# Substitutions in a minibinder against RidA

The target is the bacterial enamine deaminase RidA.

Target sequence: MKECVRTHPWHETRAFSSAVKVTGGTLVFLAGMTPVDEQRRLVGPGNFDQQVEQVWENMRLVVEKAGGTLADVVTMTVFLTDLGHGNRFIELRRQTFGRDFPASALIGINQLAMPGMLIEIQAIAAIP

Starting binder sequence: MSELERLAERLFDAVDRFRRDPTPENARAALELVARIRRLKDGPEGPLYQRYRFAIEMLIGDLRRAARTDPEIRRLYEAAQ

Structure prediction before any mutation:
């Protein structure tokens, strides 16, 4: 059973839960999801929105293969190469999850694995 | 607020309601919203639709999960495919 813990109201304005409590179910540890297609090509070079959408799609495919949905993602660590995209990412995450957001850290780093890659997300899902 | 954004808020309400109370009535309501939102993808809000498609996939996954144990929900789900 999944329960979003809410302490500080401003956390949900940034599309994350203060914590997510899980009792029972199956834990799925996702690899870092990147904006790379089935042919290992970077999707949306220079286009943050397209890269985020590809990351969501890759996460969805993995979670569904494991028997869950994106709604079963309970926490994510978000790596951006430019924190200037931070507010846009928050908006995109709100549009994807709507409510009952995962727990989150959003972290700026110098570089990801491919030139032009702007985002990577490592997540954990809990399938009821 | 655009029509898609208004429907998306209703979609998230339907997702929450269905997760808390997975009845055939709530499944039908959710599927009707999905159908209405999908009709917008070929219109002027098509680019914005792609952003909300993942919320639709979350709901469809919840419906599919419920359909495994509820024959009436299964019938509604399969009819909507």
């Amino acid at each position: 059973m999944k329960e979003c813990v809410r302490t500080h109201p401003w956390h949900e304005t940034r599309a994350f839960s203060s914590a997510v409590k899980v009792t029972g179910g199956t834990l799925v540890f996702l690899a870092g999801m990147t904006p790379v297609d089935e042919q290992r090509r970077l999707v949306g070079p220079g286009n943050f929105d397209q890269q985020v959408e590809q990351v969501w799609e890759n996460m969805r495919l993995v979670v569904e293969k494991a028997g869950g949905t994106l709604a079963d993602v309970v926490t994510m660590t978000v790596f951006l190469t430019d924190l200037g995209h931070g507010n846009r990412f928050i908006e995109l995450r709100r549009q994807t999850f709507g409510r009952d957001f995962p727990a989150s850290a959003l972290i700026g780093i110098n570089q990801l694995a491919m030139p032009g890659m702007l985002i990577e997300i490592q997540a954990i899902a809990a399938i009821p | 607020m655009s029509e898609l954004e208004r429907l998306a808020e209703r979609l998230f309400d339907a997702v929450d309601r269905f997760r808390r109370d997975p009845t055939p009535e709530n499944a039908r309501a959710a599927l009707e919203l999905v159908a209405r939102i999908r009709r917008l993808k070929d219109g002027p809000e098509g680019p914005l639709y792609q952003r909300y498609r993942f919320a639709i996939e979350m709901l469809i996954g919840d419906l599919r999960r419920a359909a495994r144990t509820d024959p009436e929900i299964r019938r509604l789900y399969e009819a909507a495919q």

All structures and binding changes here are computed predictions, not laboratory measurements.

## 1. R51M/Y52F

Let's talk about R51M/Y52F. It is predicted to hurt binding badly compared with the starting design, which serves as the first parent. In the parent, R51 and Y52 on binder helix 3 both rest against target Q95, and R51 lies near the like-charged target R88.

The variant removes that charge and the tyrosine hydroxyl, and cannot be placed reliably on the target. Losing polar groups beside Q95 may outweigh any relief from repulsion, though neither substitution is isolated here.

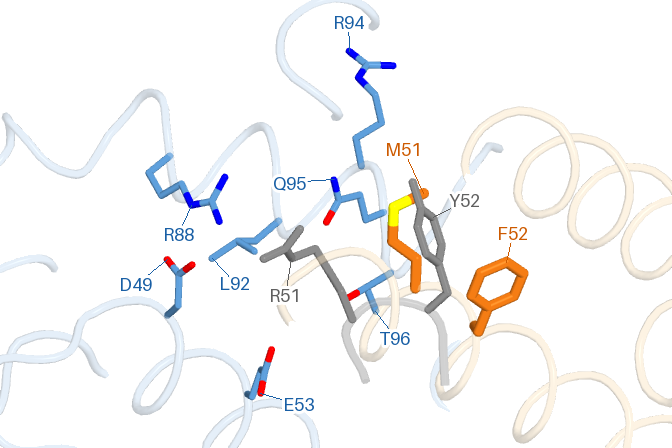
R51M/Y52F laid onto the parent's pose near target R88 and Q95, with old side chains gray, new ones orange and target residues blue. These views use one predicted model apiece and draw its polar contacts as dashes; the text follows the consensus of the predictions, so the two can differ.

## 2. R20A/R51Q

Consider R20A/R51Q. Relative to the parent, predicted affinity is about the same, so the parent stays. Position 20 on binder helix 1 makes no consistent target contact as arginine or alanine.

Binder Q51 keeps the contact with target Q95 without placing a charge near R88, and binder D62 gains a hydrogen bond to target T69. A fairly long, neutral polar side chain appears adequate at 51.

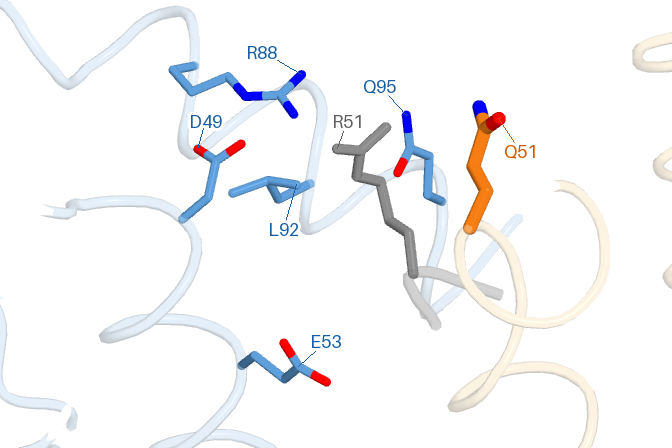
R51Q with target R88, L92 and Q95.

## 3. R65Q

According to the prediction, the R65Q variant binds far worse than the parent. R65 on binder helix 3 forms a salt bridge with target D72 and lies against target P128. Glutamine can hydrogen bond, but it is shorter and uncharged. No dependable binding pose emerges, which suggests that the charge pair or the reach of arginine matters.

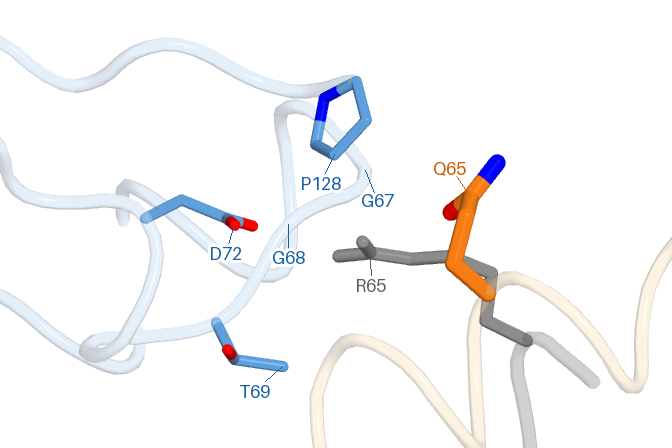
R65Q with target T69, D72 and P128.

## 4. E9V

Carrying E9V, the binder is predicted to be weaker than the parent. E9 on binder helix 1 makes a salt bridge with target R99. Valine offers only a short, branched hydrocarbon and is less favorable in a helix. Either could contribute, but the variant's placement is too uncertain to show new contacts.

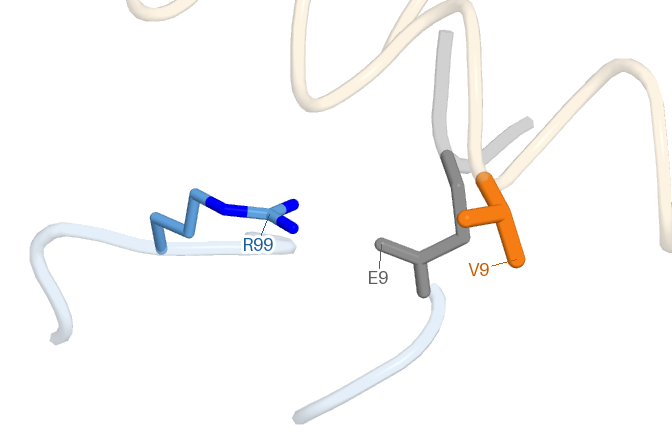
E9V with target R99.

## 5. D13Y/G61A

Let's talk about D13Y/G61A. It greatly harms modelled binding and leaves the pose unresolved. In the parent, D13 on helix 1 also pairs with target R99, while G61 on helix 3 only grazes target T69.

Tyrosine replaces the charge with a bulky ring, and alanine adds a methyl group where room may be limited. The lost salt bridge is a plausible cause, but the two effects cannot be separated.

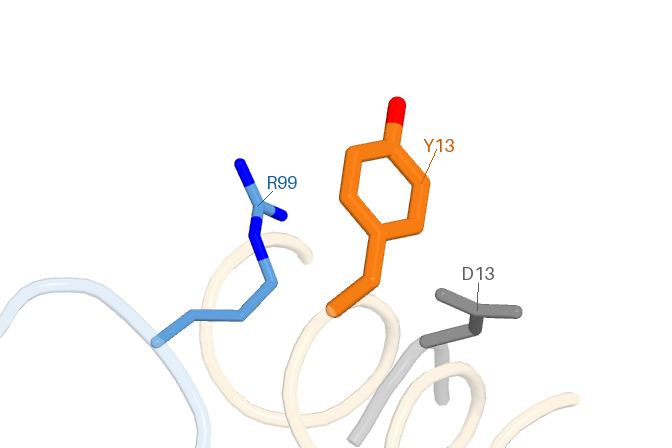
D13Y with target R99.

## 6. R51S

Consider R51S. Computed affinity is lower than the parent's, and the binder's position becomes uncertain. Serine removes the charge near target R88, but is probably too short to lie against target Q95 as arginine does. Since glutamine is tolerated in variant 2, reach seems more important than charge at binder position 51.

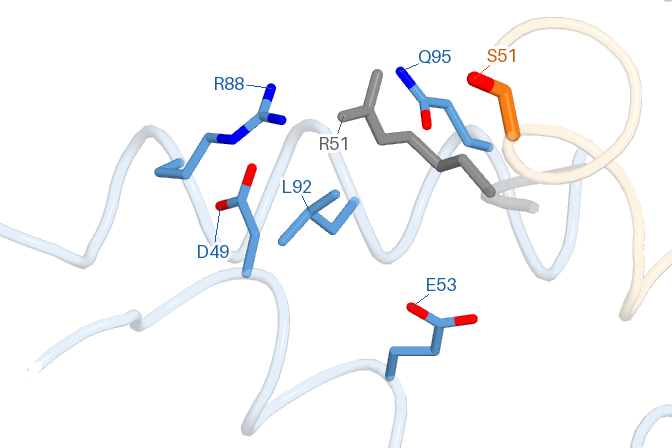
R51S with target R88, L92 and Q95.

## 7. M58I/R65E

According to the prediction, the M58I/R65E variant binds much worse than the parent. On binder helix 3, the original M58 sits against target L70, A71 and T96, and R65 pairs with target D72.

Isoleucine introduces branching near the backbone, and glutamate would put a negative charge opposite D72. The variant has no trustworthy pose. Given the R65Q result, the charge reversal could be enough to explain this, leaving the effect of M58I unknown.

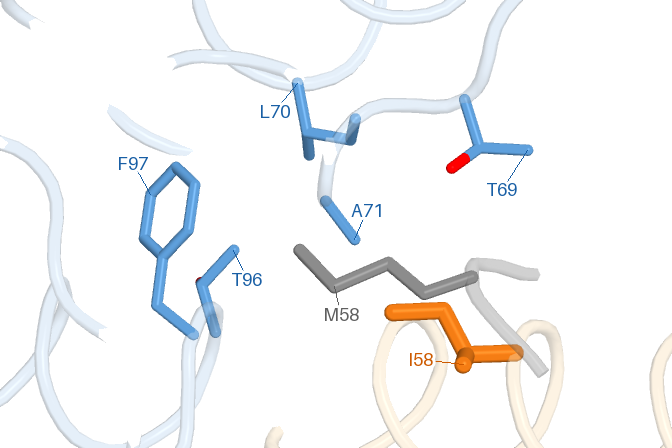
M58I with target L70, A71 and T96.

## 8. Y52Q

Carrying Y52Q, the binder is expected to be far weaker than the parent. Binder Y52 normally leans on target Q95, whereas the glutamine variant finds no well-defined placement. Glutamine preserves polarity but lacks the broad, flat ring, so hydrogen-bonding ability alone seems insufficient here.

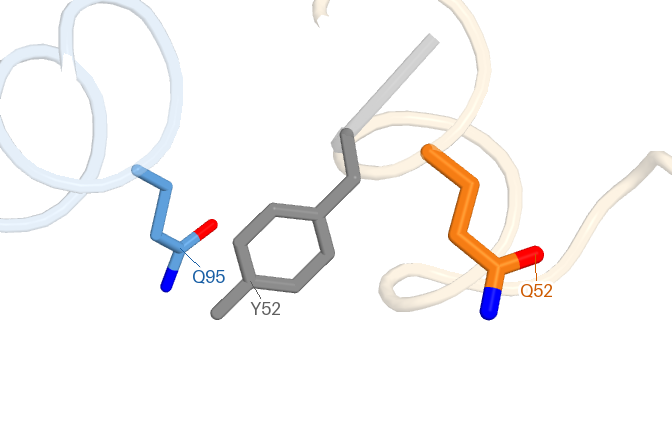
Y52Q with target Q95.

## 9. F12W/F54Y

Let's talk about F12W/F54Y. It sharply reduces predicted binding. F12 on binder helix 1 covers target F97, G98 and R99, while F54 on helix 3 nestles against target E53, W56, E57 and L70.

Both substitutions keep an aromatic ring but add bulk and a polar group. Closely fitting sites might not accommodate this, though without a reliable pose the loss cannot be assigned to either.

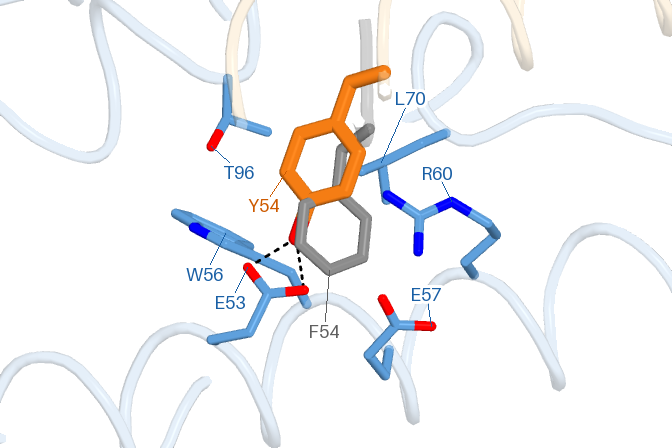
F54Y with target E53, W56, E57 and L70.

## 10. R51K/M58A

Consider R51K/M58A. Predicted affinity is raised, and this variant becomes the parent. Binder K51 still meets target Q95, without arginine's close approach to target R88. Where binder M58 pressed against target L70, A71 and T96, alanine only brushes T69, L70 and A71.

Binder D62 also gains a hydrogen bond to target T69, while coming near the like-charged target D72. A small, helix-favoring residue at 58 may let helix 3 settle better, and lysine may ease repulsion. The gain belongs to the pair.

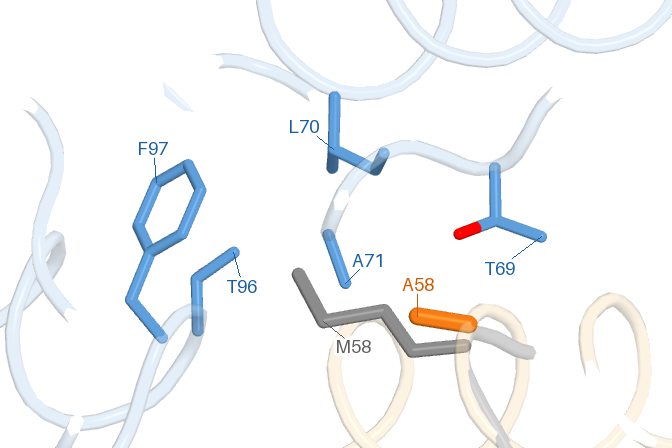
M58A with target T69, L70, A71 and T96.

## 11. F54Y

According to the prediction, the F54Y variant binds worse than the new parent. Binder F54 contacts target E53, W56, E57, L70 and T96. Tyrosine keeps most of this packing, reaches target R60 and hydrogen bonds to target E53 and E57.

Elsewhere, binder D16 loses a salt bridge to target R99, binder D62 loses its hydrogen bond to target T69, and binder R20 approaches the like-charged target R6. Accommodating the hydroxyl may shift the binder, so that new local bonds come at a greater cost across the interface.

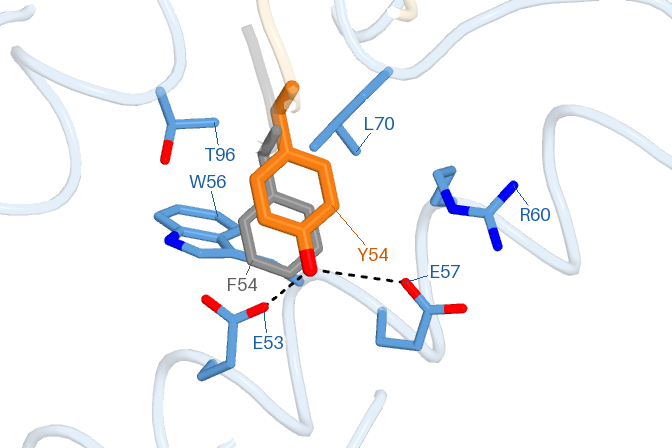
F54Y with target E53, W56, E57, R60, L70 and T96.

## 12. K51R/F54V

Carrying K51R/F54V, the binder is modelled as much weaker than the parent, with no settled pose. Binder position 51, beside target Q95, returns to the arginine of the starting design. Valine at binder position 54 is unlikely to span the surface that phenylalanine covers around target W56 and L70. Loss of the ring is the likelier cause, although it is not tested alone.

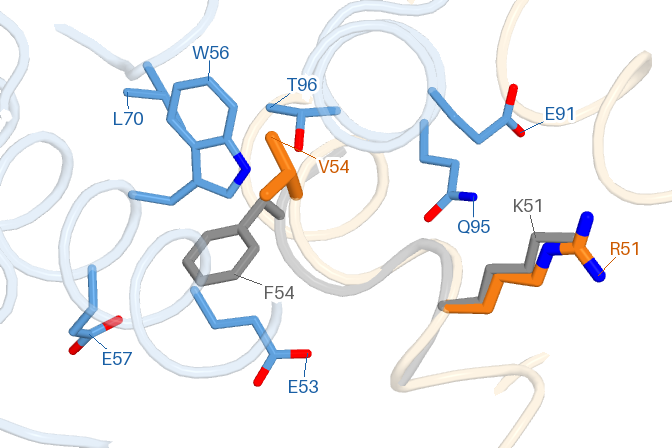
K51R/F54V laid onto the parent's pose, with target W56, L70, Q95 and T96.

## 13. E57D

Let's talk about E57D. It is predicted to hurt binding severely. The binder's E57, on helix 3, makes only glancing contact with target R60 and E64. Aspartate keeps the charge and is one methylene shorter, yet the variant cannot be positioned with confidence. The contacts do not explain so large a loss; aspartate's lower helix propensity may contribute.

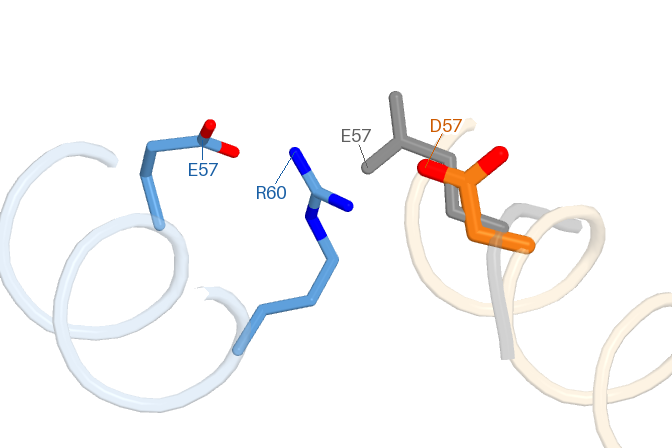
Binder E57D with the target's E57 and R60.

## 14. F12N/R19K

Consider F12N/R19K. Computed affinity falls far below the parent's, and the binding arrangement is unclear. On binder helix 1, the original F12 lies over target F97, G98 and R99. Binder R19 touches target A71 and forms a salt bridge with target D72, despite the nearby positive charge of target K2.

Asparagine gives up the aromatic surface, while lysine keeps the charge but alters reach and hydrogen-bond geometry. F12N is chemically more drastic, but either could contribute.

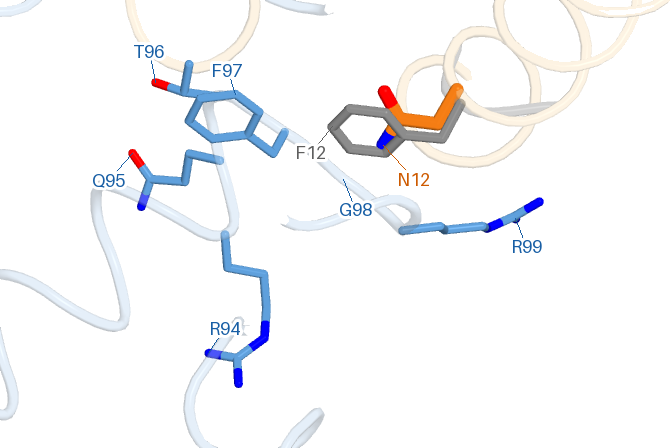
F12N laid onto the parent's pose, with target F97, G98 and R99.

## 15. D16S

According to the prediction, the D16S variant binds better than the parent, and it is carried forward. D16 on binder helix 1 forms a salt bridge with target R99 but also sits near the negative target D100. Serine stays in contact with R99 and hydrogen bonds to D100.

Binder R19 gains a hydrogen bond to the backbone of target A71, and binder R53 gains packing against target E53. Turning repulsion into a hydrogen bond seems worth the lost salt bridge, perhaps because binder E9 and D13 can still pair with R99.

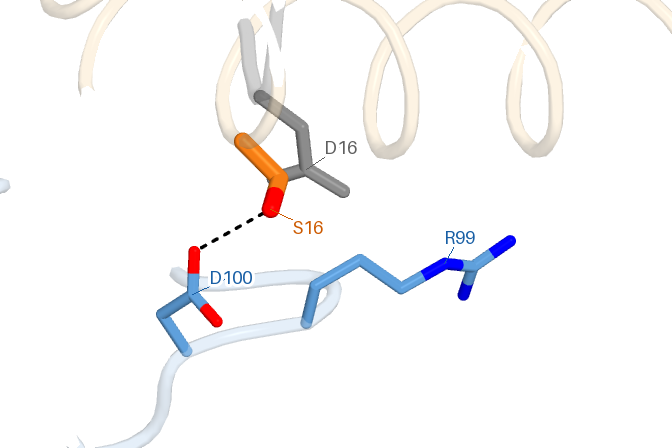
D16S with target R99 and D100.

## 16. K51R/D62E

Carrying K51R/D62E, the binder is predicted to be stronger than the parent and replaces it. Binder position 51 contacts target Q95 with either side chain. On binder helix 3, E62 keeps the hydrogen bond to target T69 and now also packs against it, while remaining near the like-charged target D72.

Binder E57 gains packing against target R60, while binder R53 loses its packing against target E53. Glutamate's extra reach is a plausible source of the gain, but neither substitution is isolated.

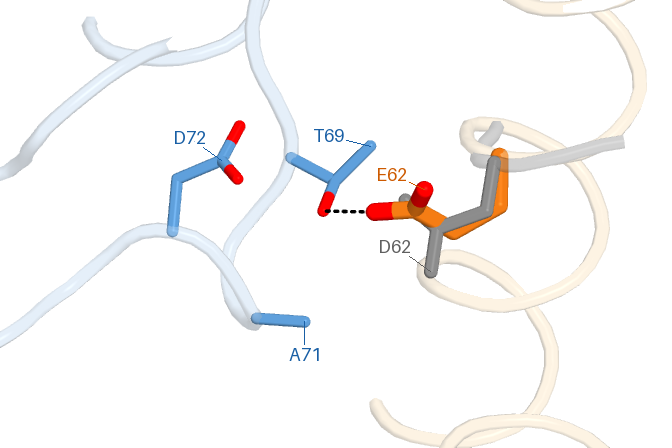
D62E with target T69, A71 and D72.

## 17. Y52F

Let's talk about Y52F. It hurts predicted binding, so the parent stays. Binder F52 rests against target Q95 as tyrosine does, and this local contact does not explain the loss.

Farther away, binder R19 loses its packing and backbone hydrogen bond with target A71, moves away from target K2 and pairs with target D100. Binder E9 gains a salt bridge to target R94, and binder R51 approaches the like-charged target R88. The hydroxyl may help maintain the binder's overall orientation.

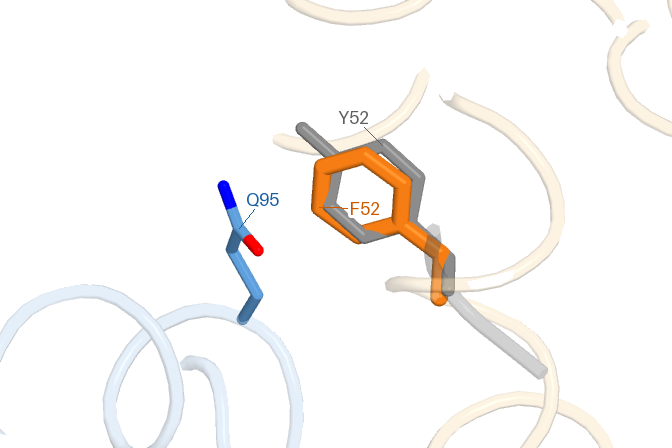
Y52F with target Q95.

## The final design

The best design is variant 16, which differs from the start by D16S/M58A/D62E, with position 51 back at arginine. It is predicted to bind far better than the starting design, and its interface is modelled with confidence.

Final binder sequence: MSELERLAERLFDAVSRFRRDPTPENARAALELVARIRRLKDGPEGPLYQRYRFAIEALIGELRRAARTDPEIRRLYEAAQ

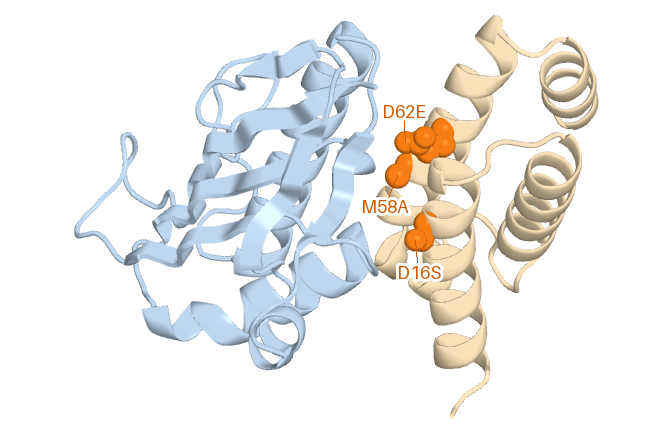
The whole final complex, with the target pale blue, the binder pale orange and side chains that differ from the start as orange spheres.

## What RidA wants from a binder

On binder helix 1, the predictions favor acidic residues at 9 and 13 to pair with target R99, and phenylalanine at 12 against target Q95, G98 and R99. Position 16 does better with a small, neutral hydrogen-bond donor facing target D100. Binder R19 links this helix to target A71 and D72, although it is never changed alone.

On helix 3, they favor phenylalanine at 54 against target W56 and L70, tyrosine at 52 and a long polar residue at 51 beside target Q95, and arginine at 65 opposite target D72. Glutamate is preferred to aspartate at binder position 57. Alanine at 58 and glutamate at 62, near target T69, each come from a favorable pair of substitutions.

The predictions argue against removing the charges at binder positions 9 and 65, and probably 13, or shortening 51 to serine. They also disfavor every replacement tried for the aromatic residues at 12, 52 and 54, though 12 changes only in pairs. Even a single hydroxyl, added at 54 or removed from 52, lowers predicted binding.